Interviewer: The target is 19838_t:CDS:1, a protein from the Gigasporaceae fungi, or possibly one domain of it. The binder is a 79-residue minibinder.

Target sequence: MNDSTFFDNLTISYCDVPITEDGIDTITFLNATHESVKLIDIIGPEVFEFFRGEMNSNIKNLRERFEHNKSKNMTLEKLIKHDESEYKTNNIHYLGLLTRQIEFIAVGLRRSINDPNEELAVSFTESYKITLERHHSIVLRPIFRVAIKACPYRHEFFKKLGNDQEKVYQQYESWLSSLEVIIKRLNALPEFHR

Starting binder: GLTPKEKKQKKEALKNLAEIRKETAKLYPNMTGTIKKQVSSLIKLLIAAIRKRNFDVAFEAVDVIFDLLEYVEEEAKKN

A model of the two together, with the target as the first chain:
């Protein structure tokens, strides 16, 4: 019997991302976010395939920036200042996009755990309305909305996270709470203008 | 098994899928890279919806894909 959960199998969790006076640790954040893309695959690869690709692209670009100068890019806050010092806007833009993407996931997941009677399609529809919709074109919006309607039933999703449901719920809450702290700090950055 | 209604829905959805593949191939040279990815993902979603007997989602996906293909065709006429 395999008792491990999705969260047990994460190489790194948002719970493990250091947040210091200097900010959010860049490389552990990017690694945790890369692991969070695996959650989209559990929801269904067909549902959010292009969204997953966009997330991976943003993560890759930020990782390349980190590798350019690890010291100056040690935290996300320092990475932003480093871009500004070079009169660059592209990595600030990639981080802004990535923040919106993880916020969409987080709001949907928070709705789902808070209301056991709400199906994922409803949870992520409501998340979409407050996180991504205002940033999407009239062409992209219907594409995203139909993709969201194809989400699995809530019970199927949670069952895929692990057999020990009590443990799944506890780990889900811990992981999500840590992610929400990170999102709140990122959204407070003046460079993002939410 | 599928109910008689579901068999009819599946047949209709598969007919629409065939037409979508034909039109996608025809319009492919006129698509941006972004639109190519969107059409590809939507076709995969349509196929999965048919397999899962989620015909409401399947037909909505058909409508979204045809709207996107029509957009591509209309943009091509402007050139």
């Amino acid at each position: 019997m395999n008792d491990s959960t999705f969260f047990d199998n994460l190489t790194i969790s948002y719970c493990d991302v250091p947040i210091t006076e200097d900010g959010i640790d860049t490389i552990t954040f990017l690694n945790a976010t890369h692991e969070s893309v695996k959650l989209i695959d559990i929801i269904g690869p067909e549902v959010f395939e292009f969204f997953r690709g966009e997330m991976n692209s943003n993560i890759k670009n930020l990782r390349e920036r980190f590798e350019h100068n690890k010291s100056k890019n040690m935290t996300l806050e320092k990475l932003i200042k480093h871009d500004e010092s070079e009169y660059k806007t592209n990595n600030i833009h990639y981080l802004g996009l990535l923040t919106r993407q993880i916020e969409f996931i987080a709001v949907g997941l928070r709705r789902s755990i808070n209301d056991p009677n709400e199906e994922l399609a409803v949870s992520f529809t409501e998340s979409y309305k407050i996180t991504l919709e205002r940033h999407h074109s009239i062409v992209l919006r219907p594409i995203f909305r139909v993709a969201i309607k194809a989400c699995p039933y809530r019970h199927e999703f949670f069952k895929k996270l692990g057999n020990d449901q009590e443990k799944v719920y506890q780990q889900y809450e811990s992981w999500l709470s840590s992610l929400e702290v990170i999102i709140k700090r990122l959204n407070a950055l003046p460079e993002f203008h939410r | 098994g599928l109910t008689p209604k579901e068999k009819k829905q599946k047949k209709e959805a598969l007919k629409n899928l065939a037409e979508i593949r034909k039109e996608t191939a025809k319009l492919y040279p006129n698509m941006t890279g972004t639109i190519k990815k969107q059409v590809s993902s939507l076709i995969k979603l349509l196929i999965a919806a048919i397999r899962k007997r989620n015909f409401d989602v399947a037909f909505e996906a058909v409508d979204v894909i045809f709207d996107l293909l029509e957009y591509v065709e209309e943009e091509a006429k402007k050139n």

What is the site like?

Designer: It is mostly helical. The target's F50, P142, I143, V146, A147 and A150 form a hydrophobic patch, alongside the charged E46, E49 and K149. The binder faces it with helices 2 and 3. All structures and binding changes here are computed predictions, not experimental observations.

Interviewer: Every mutation is in the binder. What happens with N54→F and A61→S?

Designer: Predicted binding is reduced. Position 54, in a loop, makes no lasting target contact as either residue. Position 61, on helix 3, only grazes the target's V146 before and after, while binder L45 gains contact with V146. A polar serine may suit that hydrophobic neighbor poorly, but the contacts don't settle the cause. The starting binder remains the working design.

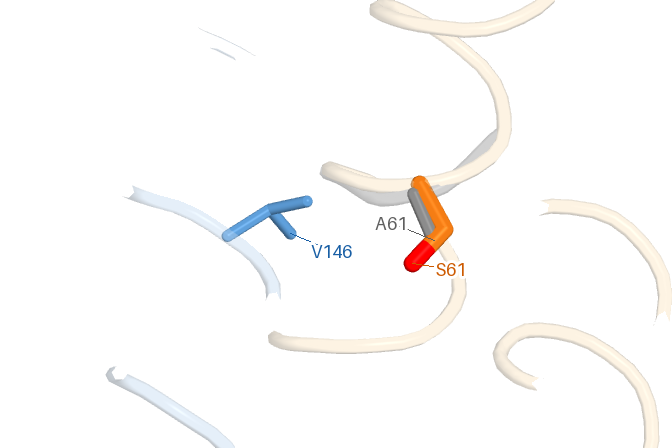
A61→S beside the target's V146, with the old side chain gray, the new one orange and target residues blue. The close-ups each come from a single predicted structure, whose polar contacts are dashed; some don't hold up in repeat predictions, and the text doesn't count them.

Interviewer: What about V64→A with L68→Y?

Designer: The candidate ranks far lower and cannot be placed reliably on the target. Both positions are on helix 3, where V64 rests against the target's P142, I143 and V146, and L68 brushes V139 and I143. Alanine probably leaves that patch underfilled, though the bulkier tyrosine could contribute.

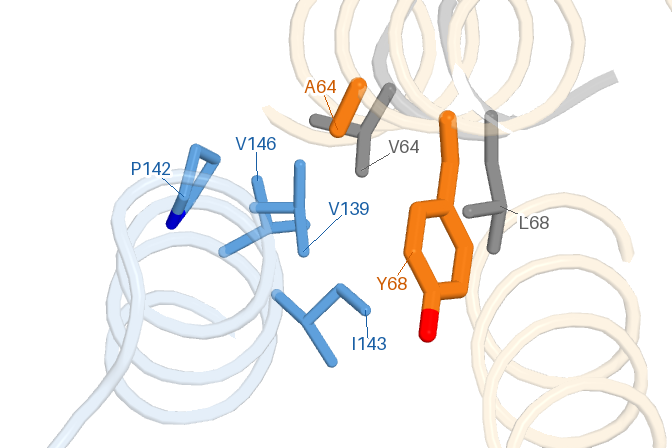
V64→A and L68→Y with the target's V139, P142, I143 and V146.

Interviewer: And K44→R with E60→Q?

Designer: This pair is predicted to impair binding. On helix 2, arginine keeps the lysine's salt bridge to the target's E49 but loses its packing there. On helix 3, glutamine trades the salt bridge to the target's K149 for a hydrogen bond and loses contact with V146. Giving up that charge pair plausibly costs something.

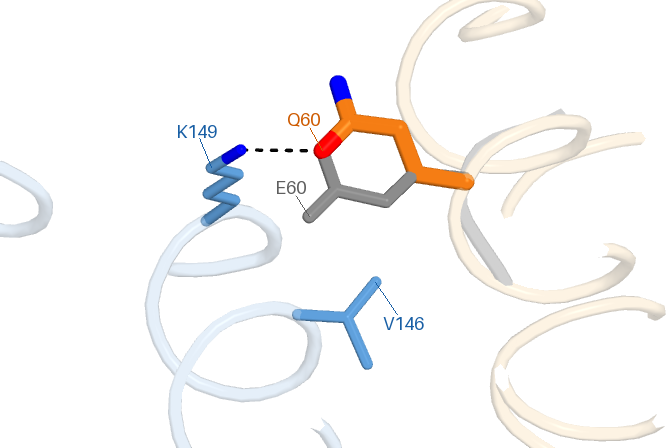
E60→Q near the target's V146 and K149.

Interviewer: Suppose E60→Q comes with A61→L.

Designer: That underperforms badly in silico, and its bound position is uncertain. Glutamine removes the charge facing the target's K149, and leucine may be too long for the space alanine occupies near V146.

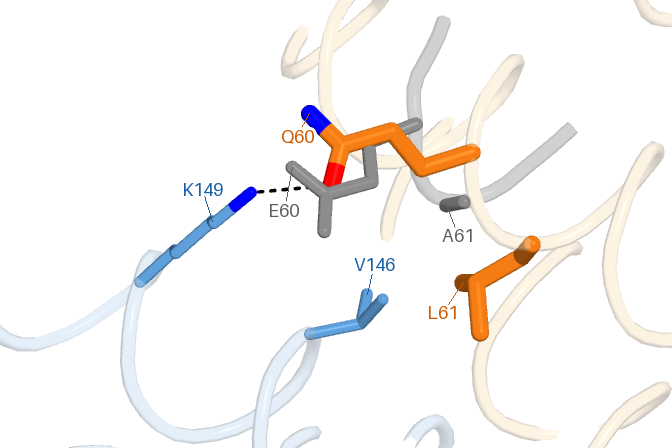
E60→Q and A61→L beside the target's V146 and K149.

Interviewer: How do E60→D and E73→K fare?

Designer: Predicted binding is essentially unchanged, so the working design stays. The shorter aspartate keeps the salt bridge to the target's K149 but gives up packing against it and V146. Position 73, on helix 3, has no persistent target contact either way. Binder K44 and L45 gain contacts with the target's E46 and V146, respectively. Charge seems to matter more than length at position 60.

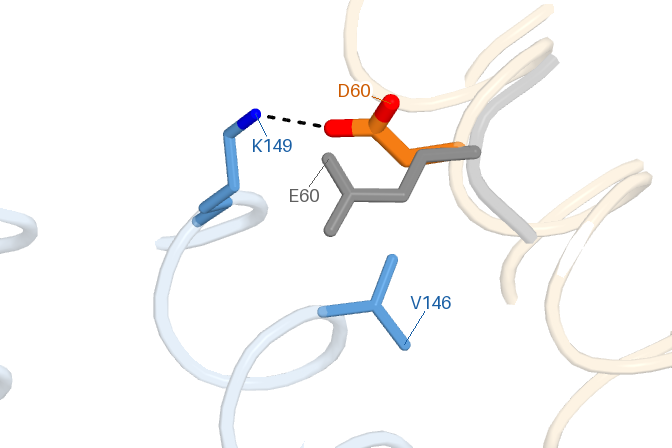
E60→D with the target's V146 and K149.

Interviewer: What do A48→K and V57→K do?

Designer: They are predicted to impair binding severely, and no dependable complex emerges. A48, on helix 2, lies against the target's E46, and V57, on helix 3, against K149. Lysine at 57 could repel K149, while lysine at 48 may be too large despite the acid nearby.

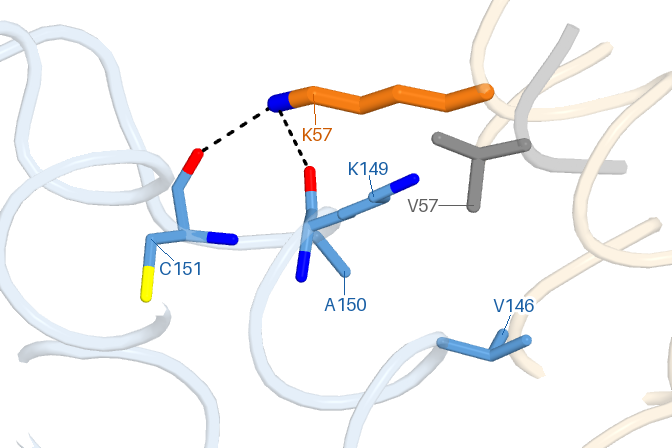
V57→K near the target's V146, K149, A150 and C151.

Interviewer: And L45→N together with E60→I?

Designer: Predicted binding drops sharply, with no trustworthy placement. L45, on helix 2, covers the target's A147 and A150, a nonpolar surface offering asparagine little to hydrogen-bond with. Isoleucine at 60 cannot form the salt bridge to K149. Either loss could be responsible.

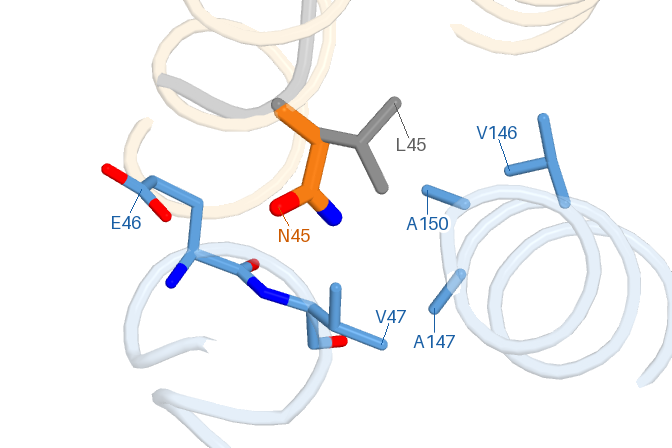
L45→N, overlaid on the earlier design's pose, with the target's E46, V47, V146, A147 and A150.

Interviewer: What comes of E60→D with A61→V?

Designer: This candidate outperforms in silico and becomes the working design. D60 keeps the salt bridge to the target's K149, and V61 settles against V146, which alanine only grazed. Binder L45 also picks up the target's E46. Since E60→D made little difference alongside E73→K, valine is the likelier source of the gain, perhaps filling a gap too small for leucine.

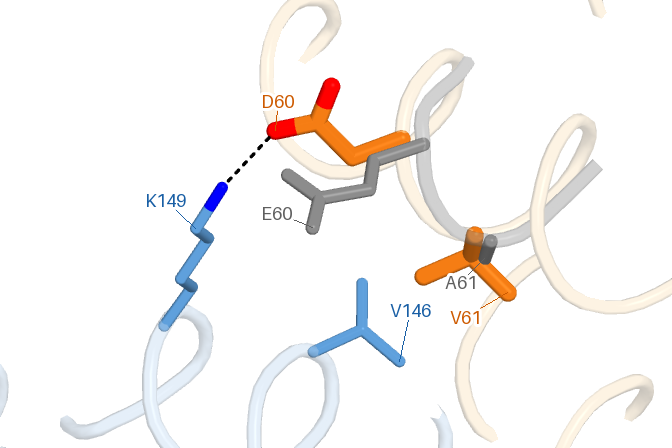
E60→D and A61→V beside the target's V146 and K149.

Interviewer: From there, what about L42→K and L45→M?

Designer: It ranks much lower, and how it would dock is unclear. L42, on helix 2, sits against the target's I143, where lysine would bring a charge onto a hydrophobic surface. Methionine stays nonpolar but may not reproduce the fit of L45 against the target's E46, A147 and A150.

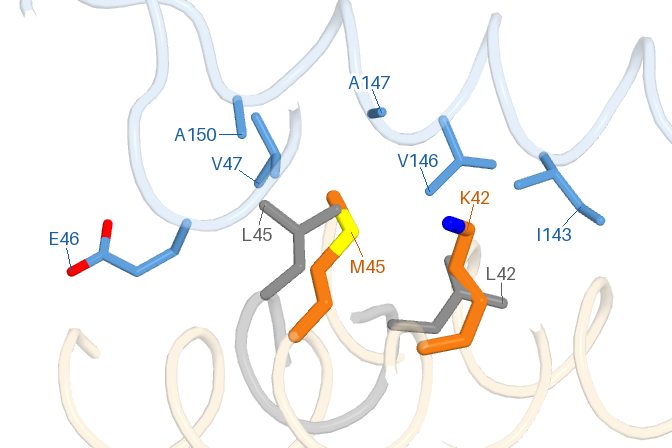
L42→K and L45→M with the target's E46, V47, I143, V146, A147 and A150.

Interviewer: How about L45→R with Y71→L?

Designer: Predicted binding is greatly reduced, without a reliable bound structure. Arginine might seem a partner for the target's E46, but it would also have to fit over the nonpolar A147 and A150. Leucine at 71, on helix 3, replaces a ring that leans on the target's V139, so the blame may be shared.

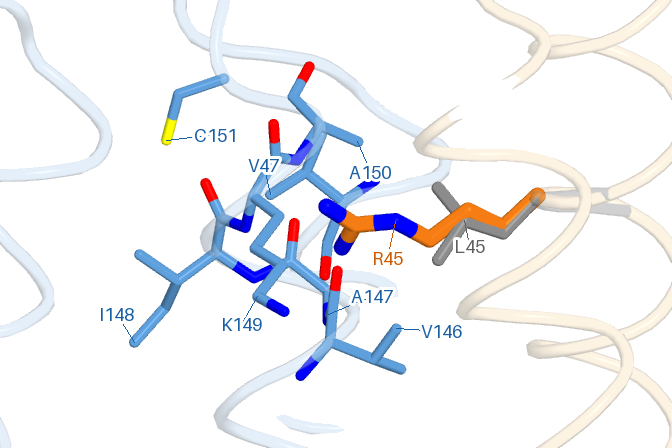
L45→R, overlaid on the earlier design's pose, near the target's V47, V146, A147, K149 and A150.

Interviewer: And K44→H with V57→Y?

Designer: The candidate underperforms in silico. Histidine loses the salt bridge and only skims the target's E49. Tyrosine keeps valine's contacts with K149 and A150 and adds V146, including a hydrogen bond to its backbone. However, binder L45 loses the target's A150, and binder V61 loses V146. The large ring may gain its contacts at its neighbors' expense.

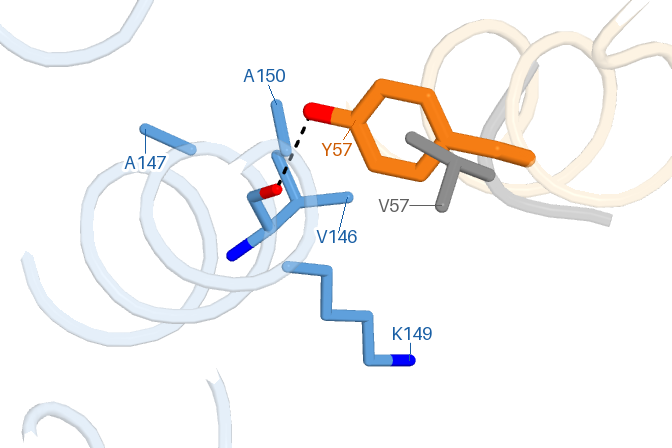
V57→Y beside the target's V146, A147, K149 and A150.

Interviewer: What happens with L42→T and L68→Y?

Designer: It ranks lower. Tyrosine lies more fully against the target's V139 and I143 than leucine does, but the small threonine hardly reaches I143. Binder Q38 also loses I143, and L45 shifts from the target's A150 to V146. The loosening along helix 2 appears to outweigh anything tyrosine adds.

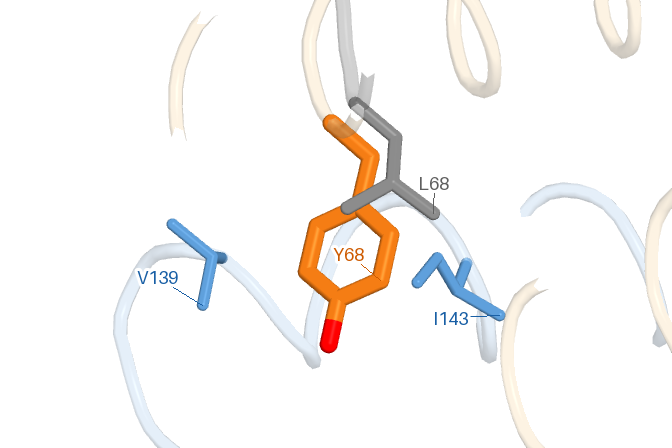
L68→Y with the target's V139 and I143.

Interviewer: What about A49→L and D67→N?

Designer: Predicted binding is improved, and both mutations join the working design. On helix 2, L49 lightly touches the target's A150, where alanine had no lasting contact. Position 67, on helix 3, has none before or after. Leucine may extend the hydrophobic contact, but so light a touch doesn't clearly explain the gain, and neither mutation is tested alone.

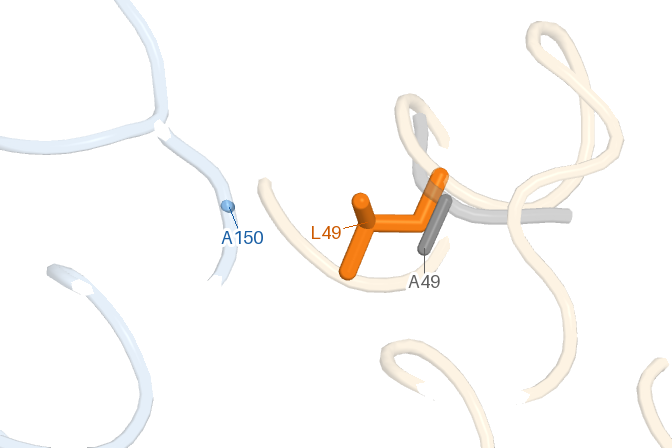
A49→L near the target's A150.

Interviewer: And D60→N with L68→M?

Designer: These are predicted to impair binding heavily. Methionine maintains leucine's contact with the target's I143, whereas asparagine loses the salt bridge and merely brushes V146 and K149. Asparagine is close to aspartate in shape, so the missing charge is the likely cause.

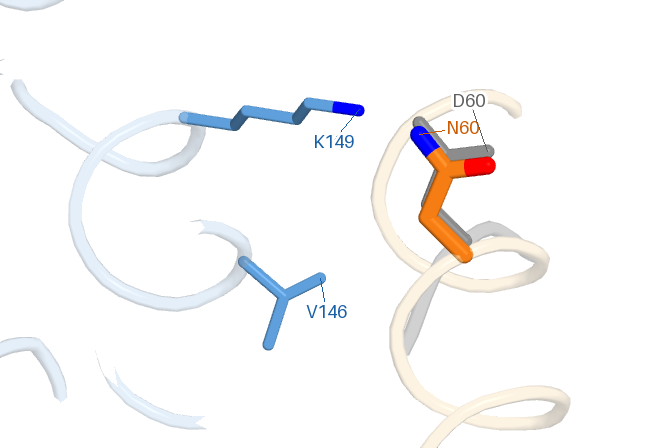
D60→N beside the target's V146 and K149.

Interviewer: What do L49→G and V64→G do?

Designer: The candidate ranks far lower, with no credible docking. Glycine removes the side chain covering the target's I143 and V146 at position 64 and the one near A150 at 49. It also tends to destabilize helices, so both packing and fold may suffer.

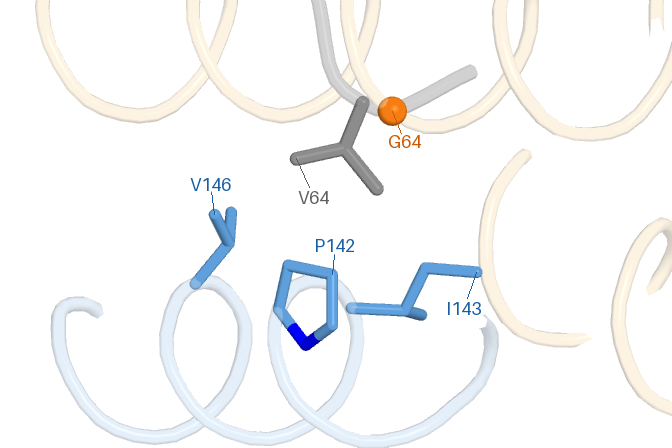
V64→G with the target's P142, I143 and V146.

Interviewer: Which design comes out best overall?

Designer: The one carrying A49→L, E60→D, A61→V and D67→N. It ranks far higher than the starting binder in silico, and its interface is predicted with confidence.

Final binder: GLTPKEKKQKKEALKNLAEIRKETAKLYPNMTGTIKKQVSSLIKLLIALIRKRNFDVAFDVVDVIFNLLEYVEEEAKKN

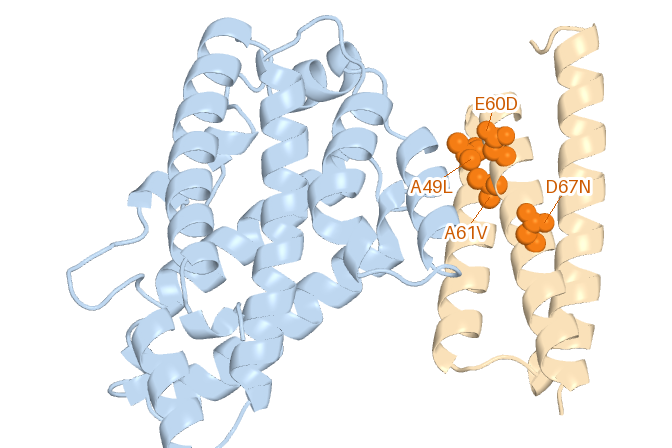
The final complex, with the target pale blue, the binder pale orange and side chains that differ from the start as orange spheres.

Interviewer: So what does this target want from a binder?

Designer: The predictions favor a close-fitting hydrophobic center, with binder L42 on the target's I143, L45 on A147, V61 on V146, and V64 across I143 and V146. Around it, binder Q38 and L68 meet I143, Y71 meets V139, and the compact A48 and V57 sit against E46 and K149, respectively. Leucine at binder position 49 and asparagine at 67 are favored as a pair.

They also favor opposite charges at the edges: binder K44 for the target's E49, and an acid at 60 for K149. Every candidate lacking that acid ranks lower.

The mutations come in pairs, so individual effects remain inferences. Still, the predictions argue against polar or charged residues at binder positions 42 and 45, shrinking 64, lysines at 48 and 57, and bulky side chains at 57 or 61.